# Substitutions in a minibinder against a DUF2240 family protein

The target is a DUF2240 family protein from Methanocorpusculum parvum.

Target sequence: MSEREIAVCAPFRHRNAGQLRQVDLIFYYTQDKKWMSLDKAKKLIAVAEKTGLIKKEASGDYSLREDLREQKIPLGFRPTDEIFVIDESETLDILEKLLDEIADASKIGKKELAGEMERIRKQFDNLISPEAAVILLAKKYHAPYDNYKADLIKRIGE

Starting binder sequence: MLDAFFDALDRLLAMLRASGASPADMRFVFGLMAGGYEKEVRAMSPEEQREYDRRLRERAEAIDQ

In silico complex, binder last:
């Protein structure tokens, strides 16, 4: 259990809610708890979304990842600046996001598509990158990938 | 090792083209493949690195055809 996970789930536990508006999150961090400045609260929300701890819904509200809803908040908890540091292992895998997009477009299950990706890479003796293989699938099933380009490049460079 | 990589790259680009991928799609995937192989290339001899760069440049130019 990381400090970031605790800090992110705390406002949802406080309100006993699965979804909150951004202003509700900011008010909790800056006024209710006075844990951080406005700029840091916005940064935490961005980091939480990037690492898959929260998801922005079509309504504009943020939903908490289901497994975090039962999280207990330790007495006297106060986050340090470590909550803003993202390492490579904490980034939500962009390949999983793109496979979800392909699954929606093709009506093929995500696990079946992952298996197809693995078979494609095996055809190439694993010489093509996973990023390239998933784009081949996106083209095959007519799924857009434009929104994922920057993250795919970042994934290769890291 | 370079021959195997470039054979894979050529087959991938051909499959993309057959799937209706645009030159922009092909350039993007080409960049991902080159970027993904970079660590392996840096471990090769300088002669192999020059050969890699030459073969890579040839294919980049061909995509614009």
């Amino acid at each position: 259990m990381s400090e970031r996970e605790i800090a992110v789930c705390a406002p949802f536990r406080h309100r006993n809610a699965g979804q909150l508006r951004q202003v509700d999150l900011i008010f909790y961090y800056t006024q209710d708890k006075k844990w951080m400045s406005l700029d840091k609260a916005k940064k935490l929300i961005a980091v939480a979304e990037k690492t898959g701890l929260i998801k922005k819904e079509a309504s504009g509200d943020y939903s908490l990842r289901e497994d975090l809803r039962e999280q207990k908040i330790p007495l006297g908890f106060r986050p340090t600046d470590e909550i803003f540091v993202i390492d490579e292992s904490e980034t939500l895998d962009i390949l999983e996001k793109l496979l979800d997009e392909i699954a929606d477009a093709s009506k093929i299950g995500k696990k079946e598509l992952a298996g197809e990706m693995e078979r494609i890479r095996k055809q190439f003796d694993n010489l093509i990158s996973p990023e390239a293989a998933v784009i081949l699938l996106a083209k095959k099933y007519h799924a857009p990938y434009d929104n994922y380009k920057a993250d795919l490049i970042k994934r290769i460079g890291e | 090792m370079l021959d195997a990589f470039f054979d894979a790259l050529d087959r991938l680009l051909a499959m993309l083209r057959a799937s209706g991928a645009s030159p922009a799609d092909m350039r993007f995937v080409f960049g991902l493949m080159a970027g993904g192989y970079e660590k392996e290339v840096r471990a090769m001899s300088p002669e192999e690195q020059r050969e890699y760069d030459r073969r890579l440049r040839e294919r980049a130019e061909a995509i614009d055809q």

All structures and outcomes described here are predictions from modelling, and none has been checked by experiment.

## A8V

A8V, in the binder's first helix, is computed to be unfavorable. Alanine rests against target L127, and valine keeps that contact while also reaching F124. Elsewhere, binder L32 trades target I153 for A132, and binder D25 stops packing against target Y145. The branched side chain may shift the fit of the whole binder. The starting design remains the parent sequence.

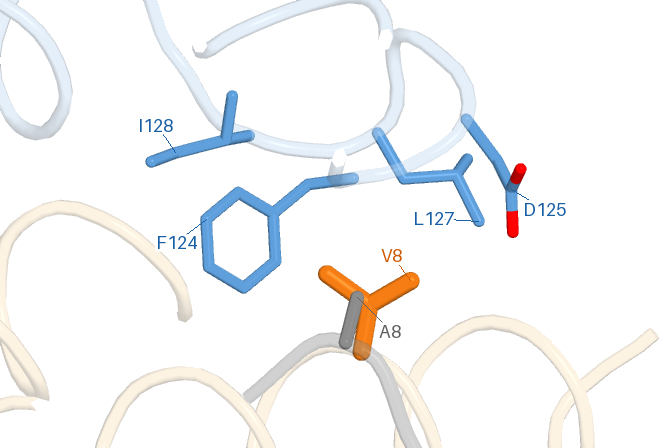
A8V near target F124, D125, L127 and I128, with the old side chain in gray, the new one in orange and target residues in blue. Each close-up shows one of several predicted models, with close polar atoms joined by dashes; the text counts only contacts that most of the models share.

## L12M

Replacing L12 with methionine, one turn along the same helix, is also computed to be unfavorable. Both side chains meet the hydrophobic target residues F124, I128 and L136. Binder A8 and L32 gain contacts, but D25 loses its packing with target Y145 and M33 with target A132. Leucine plausibly fills this site better than the longer, more flexible methionine.

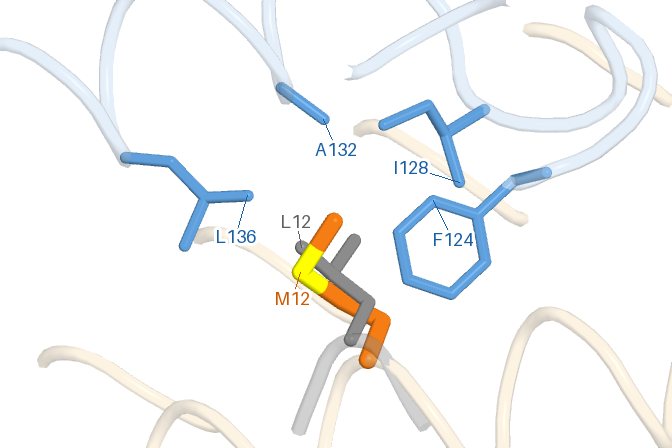
L12M with target F124, I128, A132 and L136.

## G35V

In the binder's second helix, G35V is computed to be favorable. Glycine only grazes target I156, and valine lies just as lightly against I156 and G157, while binder F28 loses its contact with target L152. These contacts do not explain the gain. One possibility is that removing a flexible glycine steadies the helix. The G35V variant becomes the parent sequence.

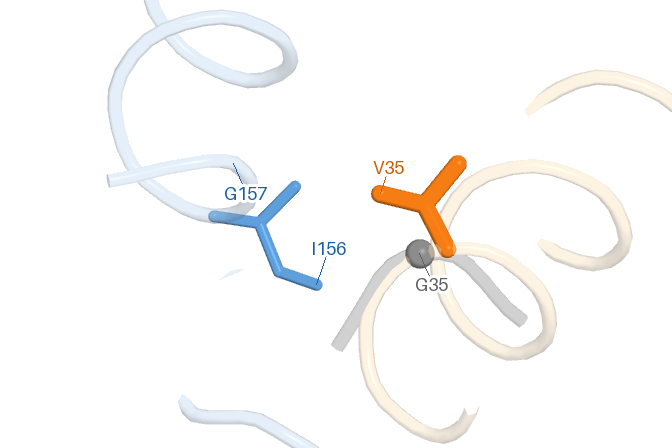
G35V beside target I156 and G157.

## D25E

The computed effect of D25E, in the second helix, is unfavorable. Aspartate lies against target K139 and Y145, forming a salt bridge with the lysine and a hydrogen bond with the tyrosine. Glutamate preserves all of this, but binder S19 parts from K139 and binder F28 from Y145. The extra methylene may maintain the polar interactions at the expense of the packing around them.

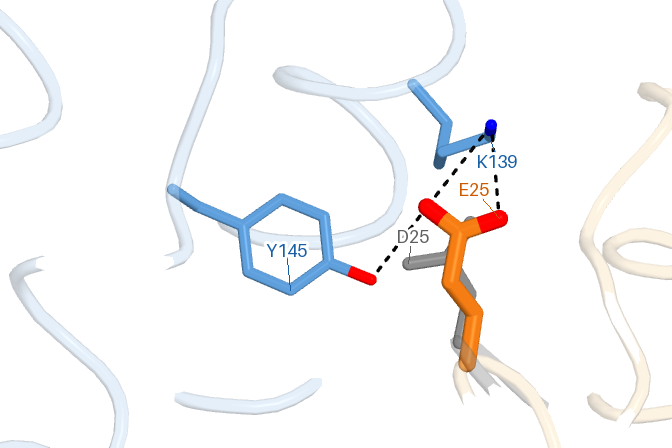
D25E with target K139 and Y145.

## A21E

A21E, in the loop between those two helices, is computed to be strongly unfavorable. Alanine touches target K139, and glutamate adds a salt bridge to it. Further contacts appear, including a salt bridge from binder R11 to target D125. However, binder L12 separates from target I128, L16 from L136 and S19 from K139. The new charge pairs apparently cannot make up for the disturbed packing along the first helix.

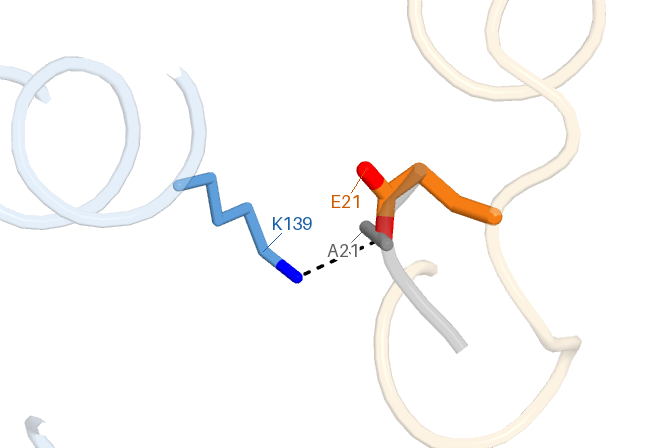
A21E next to target K139.

## L16A

Shortening L16 to alanine in the first helix is computed to be strongly unfavorable. Leucine sits against target L136, which alanine scarcely reaches, and binder S19 and A21 both lose target K139. This suggests that leucine supplies hydrophobic contact and also helps position the nearby loop.

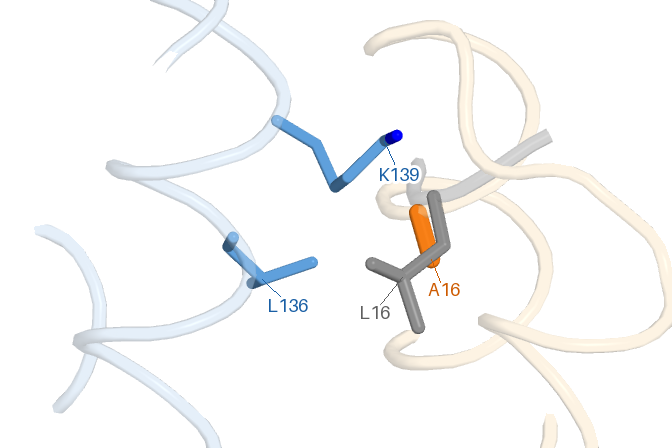
L16A with target L136 and K139.

## D7A

D7A is computed to be essentially neutral. Neither aspartate nor alanine makes a persistent target contact from this position in the first helix, so the charge seems to matter little to the interface. The parent sequence keeps D7.

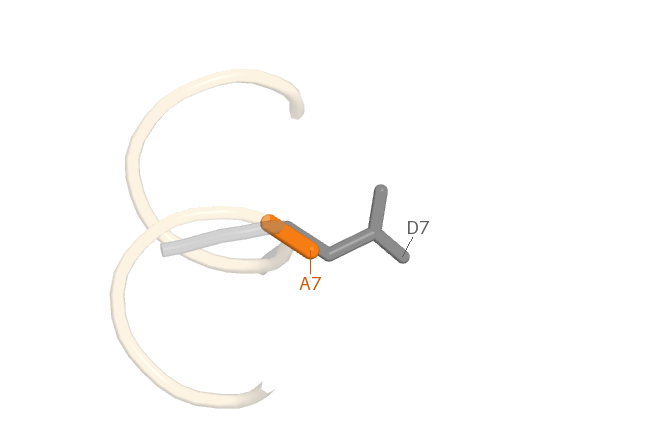
D7A, with no target residue close enough to be drawn.

## G20R

For the loop substitution G20R, the computed outcome is unfavorable. Glycine brushes target K139, whereas arginine finds no lasting partner. The loop may depend on backbone angles that glycine adopts easily, or a positive charge may be unwelcome near the lysine. The contacts cannot distinguish these explanations.

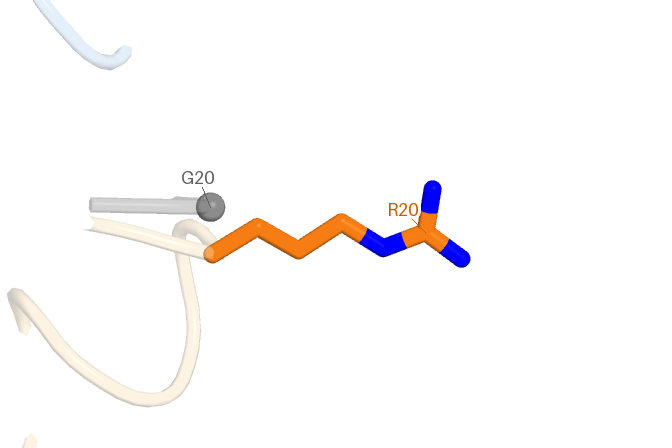
G20R, with no target residue near enough to be shown.

## A8V in the G35V background

Made in the parent sequence carrying V35, A8V is again computed to be unfavorable. Where alanine meets target L127, valine meets F124, L127 and I128, but binder L12 loses its contact with F124. In both backgrounds, then, valine gains contacts while others are lost, which suggests that the smaller alanine lets the binder settle better.

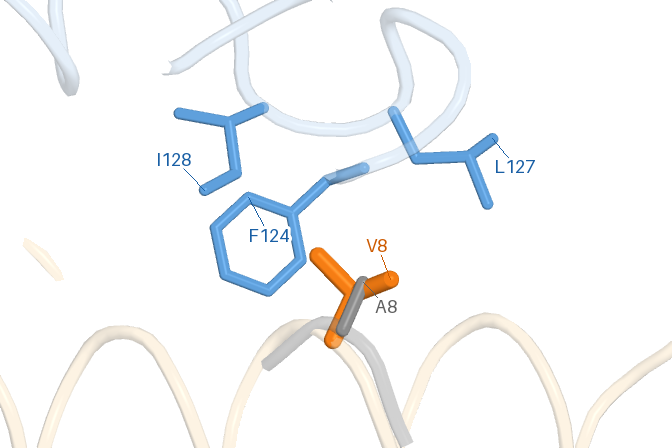
A8V among target F124, L127 and I128.

## L12Q

L12Q is computed to be strongly unfavorable. In the parent sequence, this first-helix leucine lies against target F124 and I128. The glutamine variant cannot be placed reliably on the target, so its contacts are unknown. A polar amide is probably costly to bury in this hydrophobic site, a reading consistent with the smaller penalty for the nonpolar methionine.

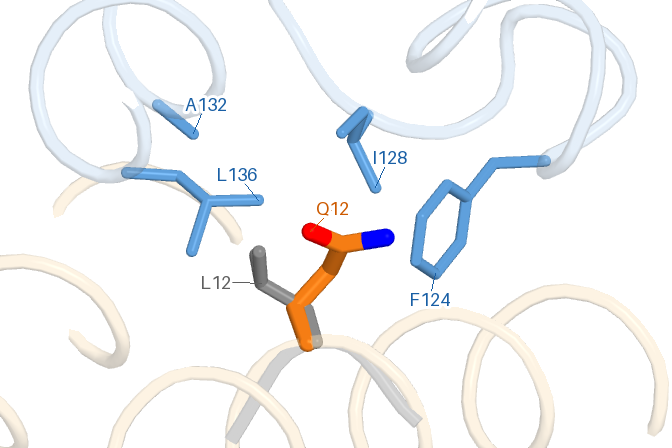
L12Q laid onto the pose of the parent sequence, with target F124, I128, A132 and L136.

## F28L

Exchanging F28 for leucine in the second helix has a strongly unfavorable computed effect. The phenylalanine spans target I135, Y145, K149 and I153, while leucine reaches only L152 and I153. Binder D25 gains a salt bridge with target K149 but loses its packing with Y145. Binder S19 also leaves target K139, and L32 leaves I153. The broad aromatic ring appears to cover this surface in a way that leucine cannot.

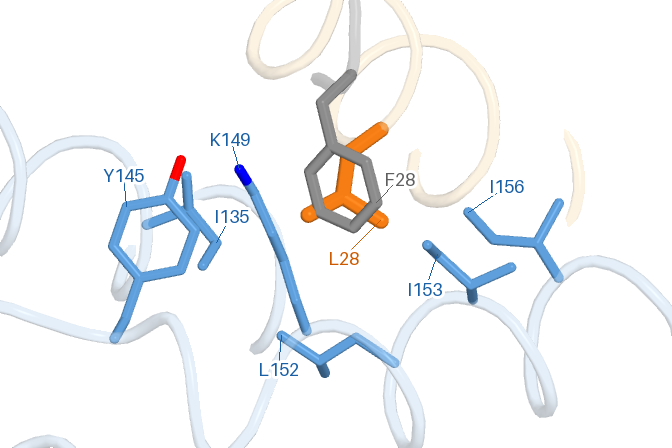
F28L with target I135, Y145, K149, L152, I153 and I156.

## M33I

M33I, farther along the second helix, is computed to be strongly unfavorable. Isoleucine touches target I128 and A132, just as methionine does. Binder R11 gains a salt bridge with target D125 and L32 a contact with A132, but S19 and A21 lose target K139, and D25 no longer packs against Y145. Branching close to the backbone may alter how the helix sits, with consequences some distance away.

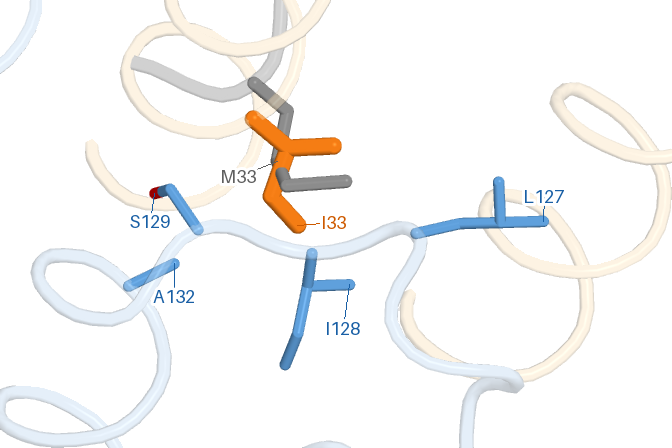
M33I with target L127, I128, S129 and A132.

## L16Y

Tyrosine in place of L16 is computed to be strongly unfavorable. It retains leucine's contact with target L136, adds I135, and forms hydrogen bonds to the backbone of A132 and L136. Meanwhile, binder S19 and A21 lose target K139, and D25 loses its packing with Y145. The bulky ring may wedge the loop region away from the target, outweighing the new hydrogen bonds.

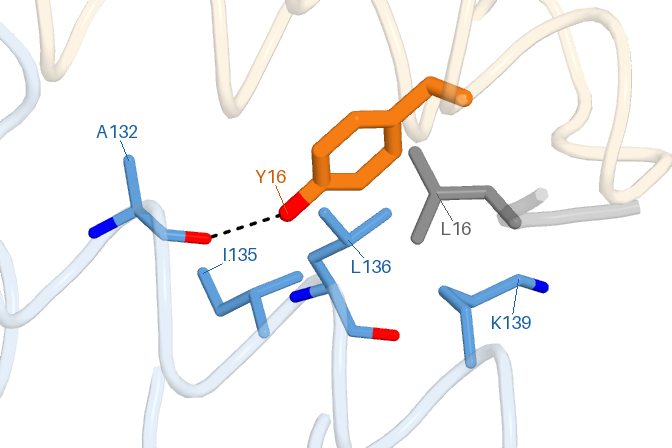
L16Y with target A132, I135, L136 and K139.

## L16I

The more conservative L16I is computed to be unfavorable. Isoleucine extends the contact from target L136 to I135 and K139, and no losses appear elsewhere, so the contacts leave the penalty unexplained. Isoleucine is generally less suited to a helix than leucine, which may contribute.

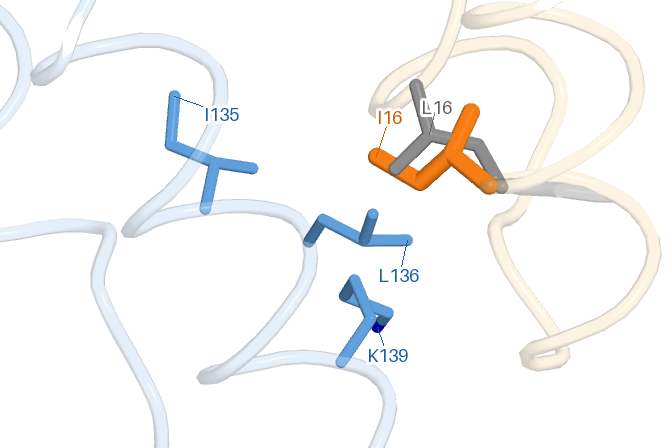
L16I with target I135, L136 and K139.

## L16F

With L16F, the computed result is likewise unfavorable. Phenylalanine reaches target I135 and K139 as well as L136, but binder S19 and A21 lose K139, and V29 loses I135. The ring seems to take over surface that its neighbors had used. Because smaller, isomeric and aromatic replacements all fall short, position 16 appears to favor both the size and the shape of leucine.

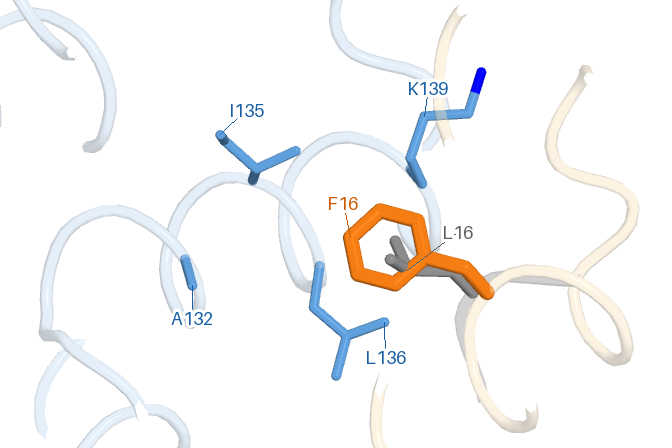
L16F with target A132, I135, L136 and K139.

## R11I

R11I, in the first helix, is computed to be favorable. Arginine lies against target F124 and forms a hydrogen bond to the backbone of Q123. Isoleucine gives up that bond and keeps the F124 contact. Binder A8 now meets F124 while L12 and M15 cease to, and binder V29 gains target A132. A compact hydrophobic side chain may cover the aromatic ring better than a flexible, charged one. The parent sequence now carries both I11 and V35.

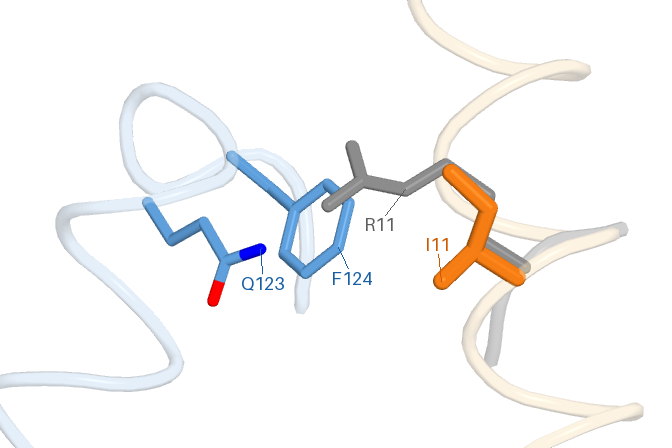
R11I with target Q123 and F124.

## D25E in the R11I and G35V background

In this parent sequence, D25E is once more computed to be unfavorable. Glutamate reproduces aspartate's packing, its salt bridge with target K139 and its hydrogen bond with target Y145. Binder F28 again loses Y145. The recurrence supports the inference that the shorter aspartate lets the tyrosine engage both binder residues at once.

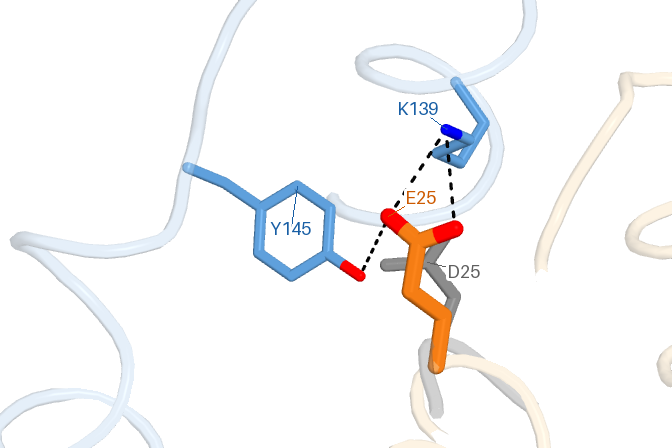
D25E alongside target K139 and Y145.

## A4R

Near the start of the first helix, A4R is computed to make no appreciable difference. Alanine only skims target L127, whereas arginine lies against target D125 and forms a salt bridge with it. Such a peripheral charge pair may yield little because water competes for both partners. The substitution is not carried forward.

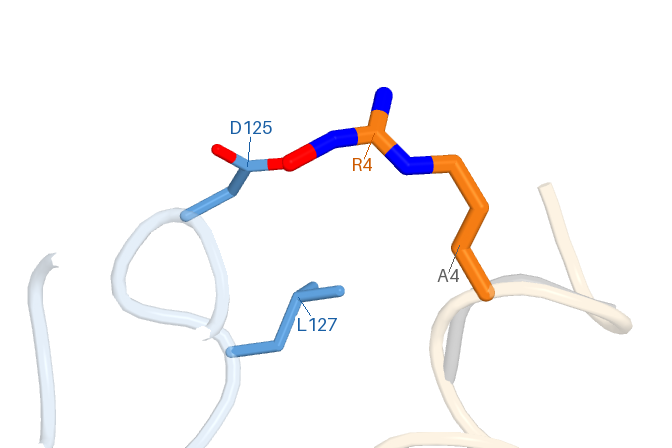
A4R with target D125 and L127.

## What the predictions favor against this target

The best design combines G35V and R11I. It is computed to be far more favorable than the starting design, and its interface is modelled with confidence.

Final binder sequence: MLDAFFDALDILLAMLRASGASPADMRFVFGLMAVGYEKEVRAMSPEEQREYDRRLRERAEAIDQ

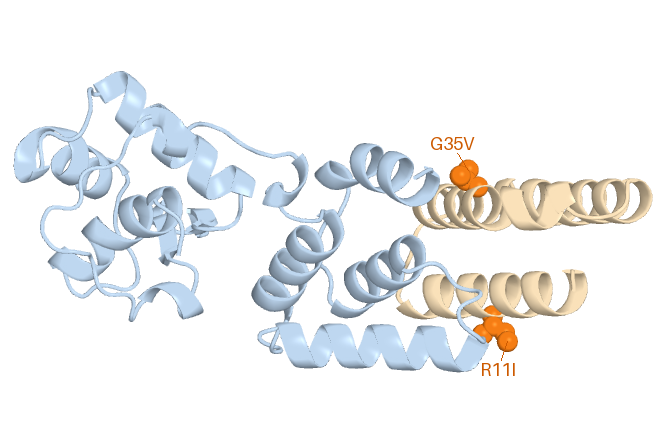
The whole final complex, with the target in pale blue, the binder in pale orange and the side chains that differ from the start as orange spheres.

The predictions favor two binder helices that present closely fitted hydrophobic side chains. On the first, A8 and I11 cover target F124, L12 meets I128 and L136, and M15 and L16 also contact L136. Alanine is preferred to valine at position 8, isoleucine to arginine at 11, and leucine to every alternative tried at 12 and 16.

On the second helix, the favored residues are an aromatic F28 against target I135, Y145, K149 and I153, and an unbranched M33 against I128 and A132. Binder V29 and L32 complete this face, though neither was varied. Valine is preferred to glycine at position 35 despite making little contact.

The polar part of the interface is best served by the short acidic side chain of D25, paired with target K139 and Y145. Nearby, binder S19 and A21 rest against K139, and the loop fares better with its small residues, G20 and A21, than with the long charged ones tried. Positions 4 and 7 tolerate the substitutions made there.

The changes to avoid are a polar residue at position 12, a smaller or bulkier one at 16, loss of the ring at 28, branching at 8 or 33, and a longer acid at 25. An added salt bridge or hydrogen bond does not by itself improve predicted binding here, and the models favor keeping the surrounding packing intact.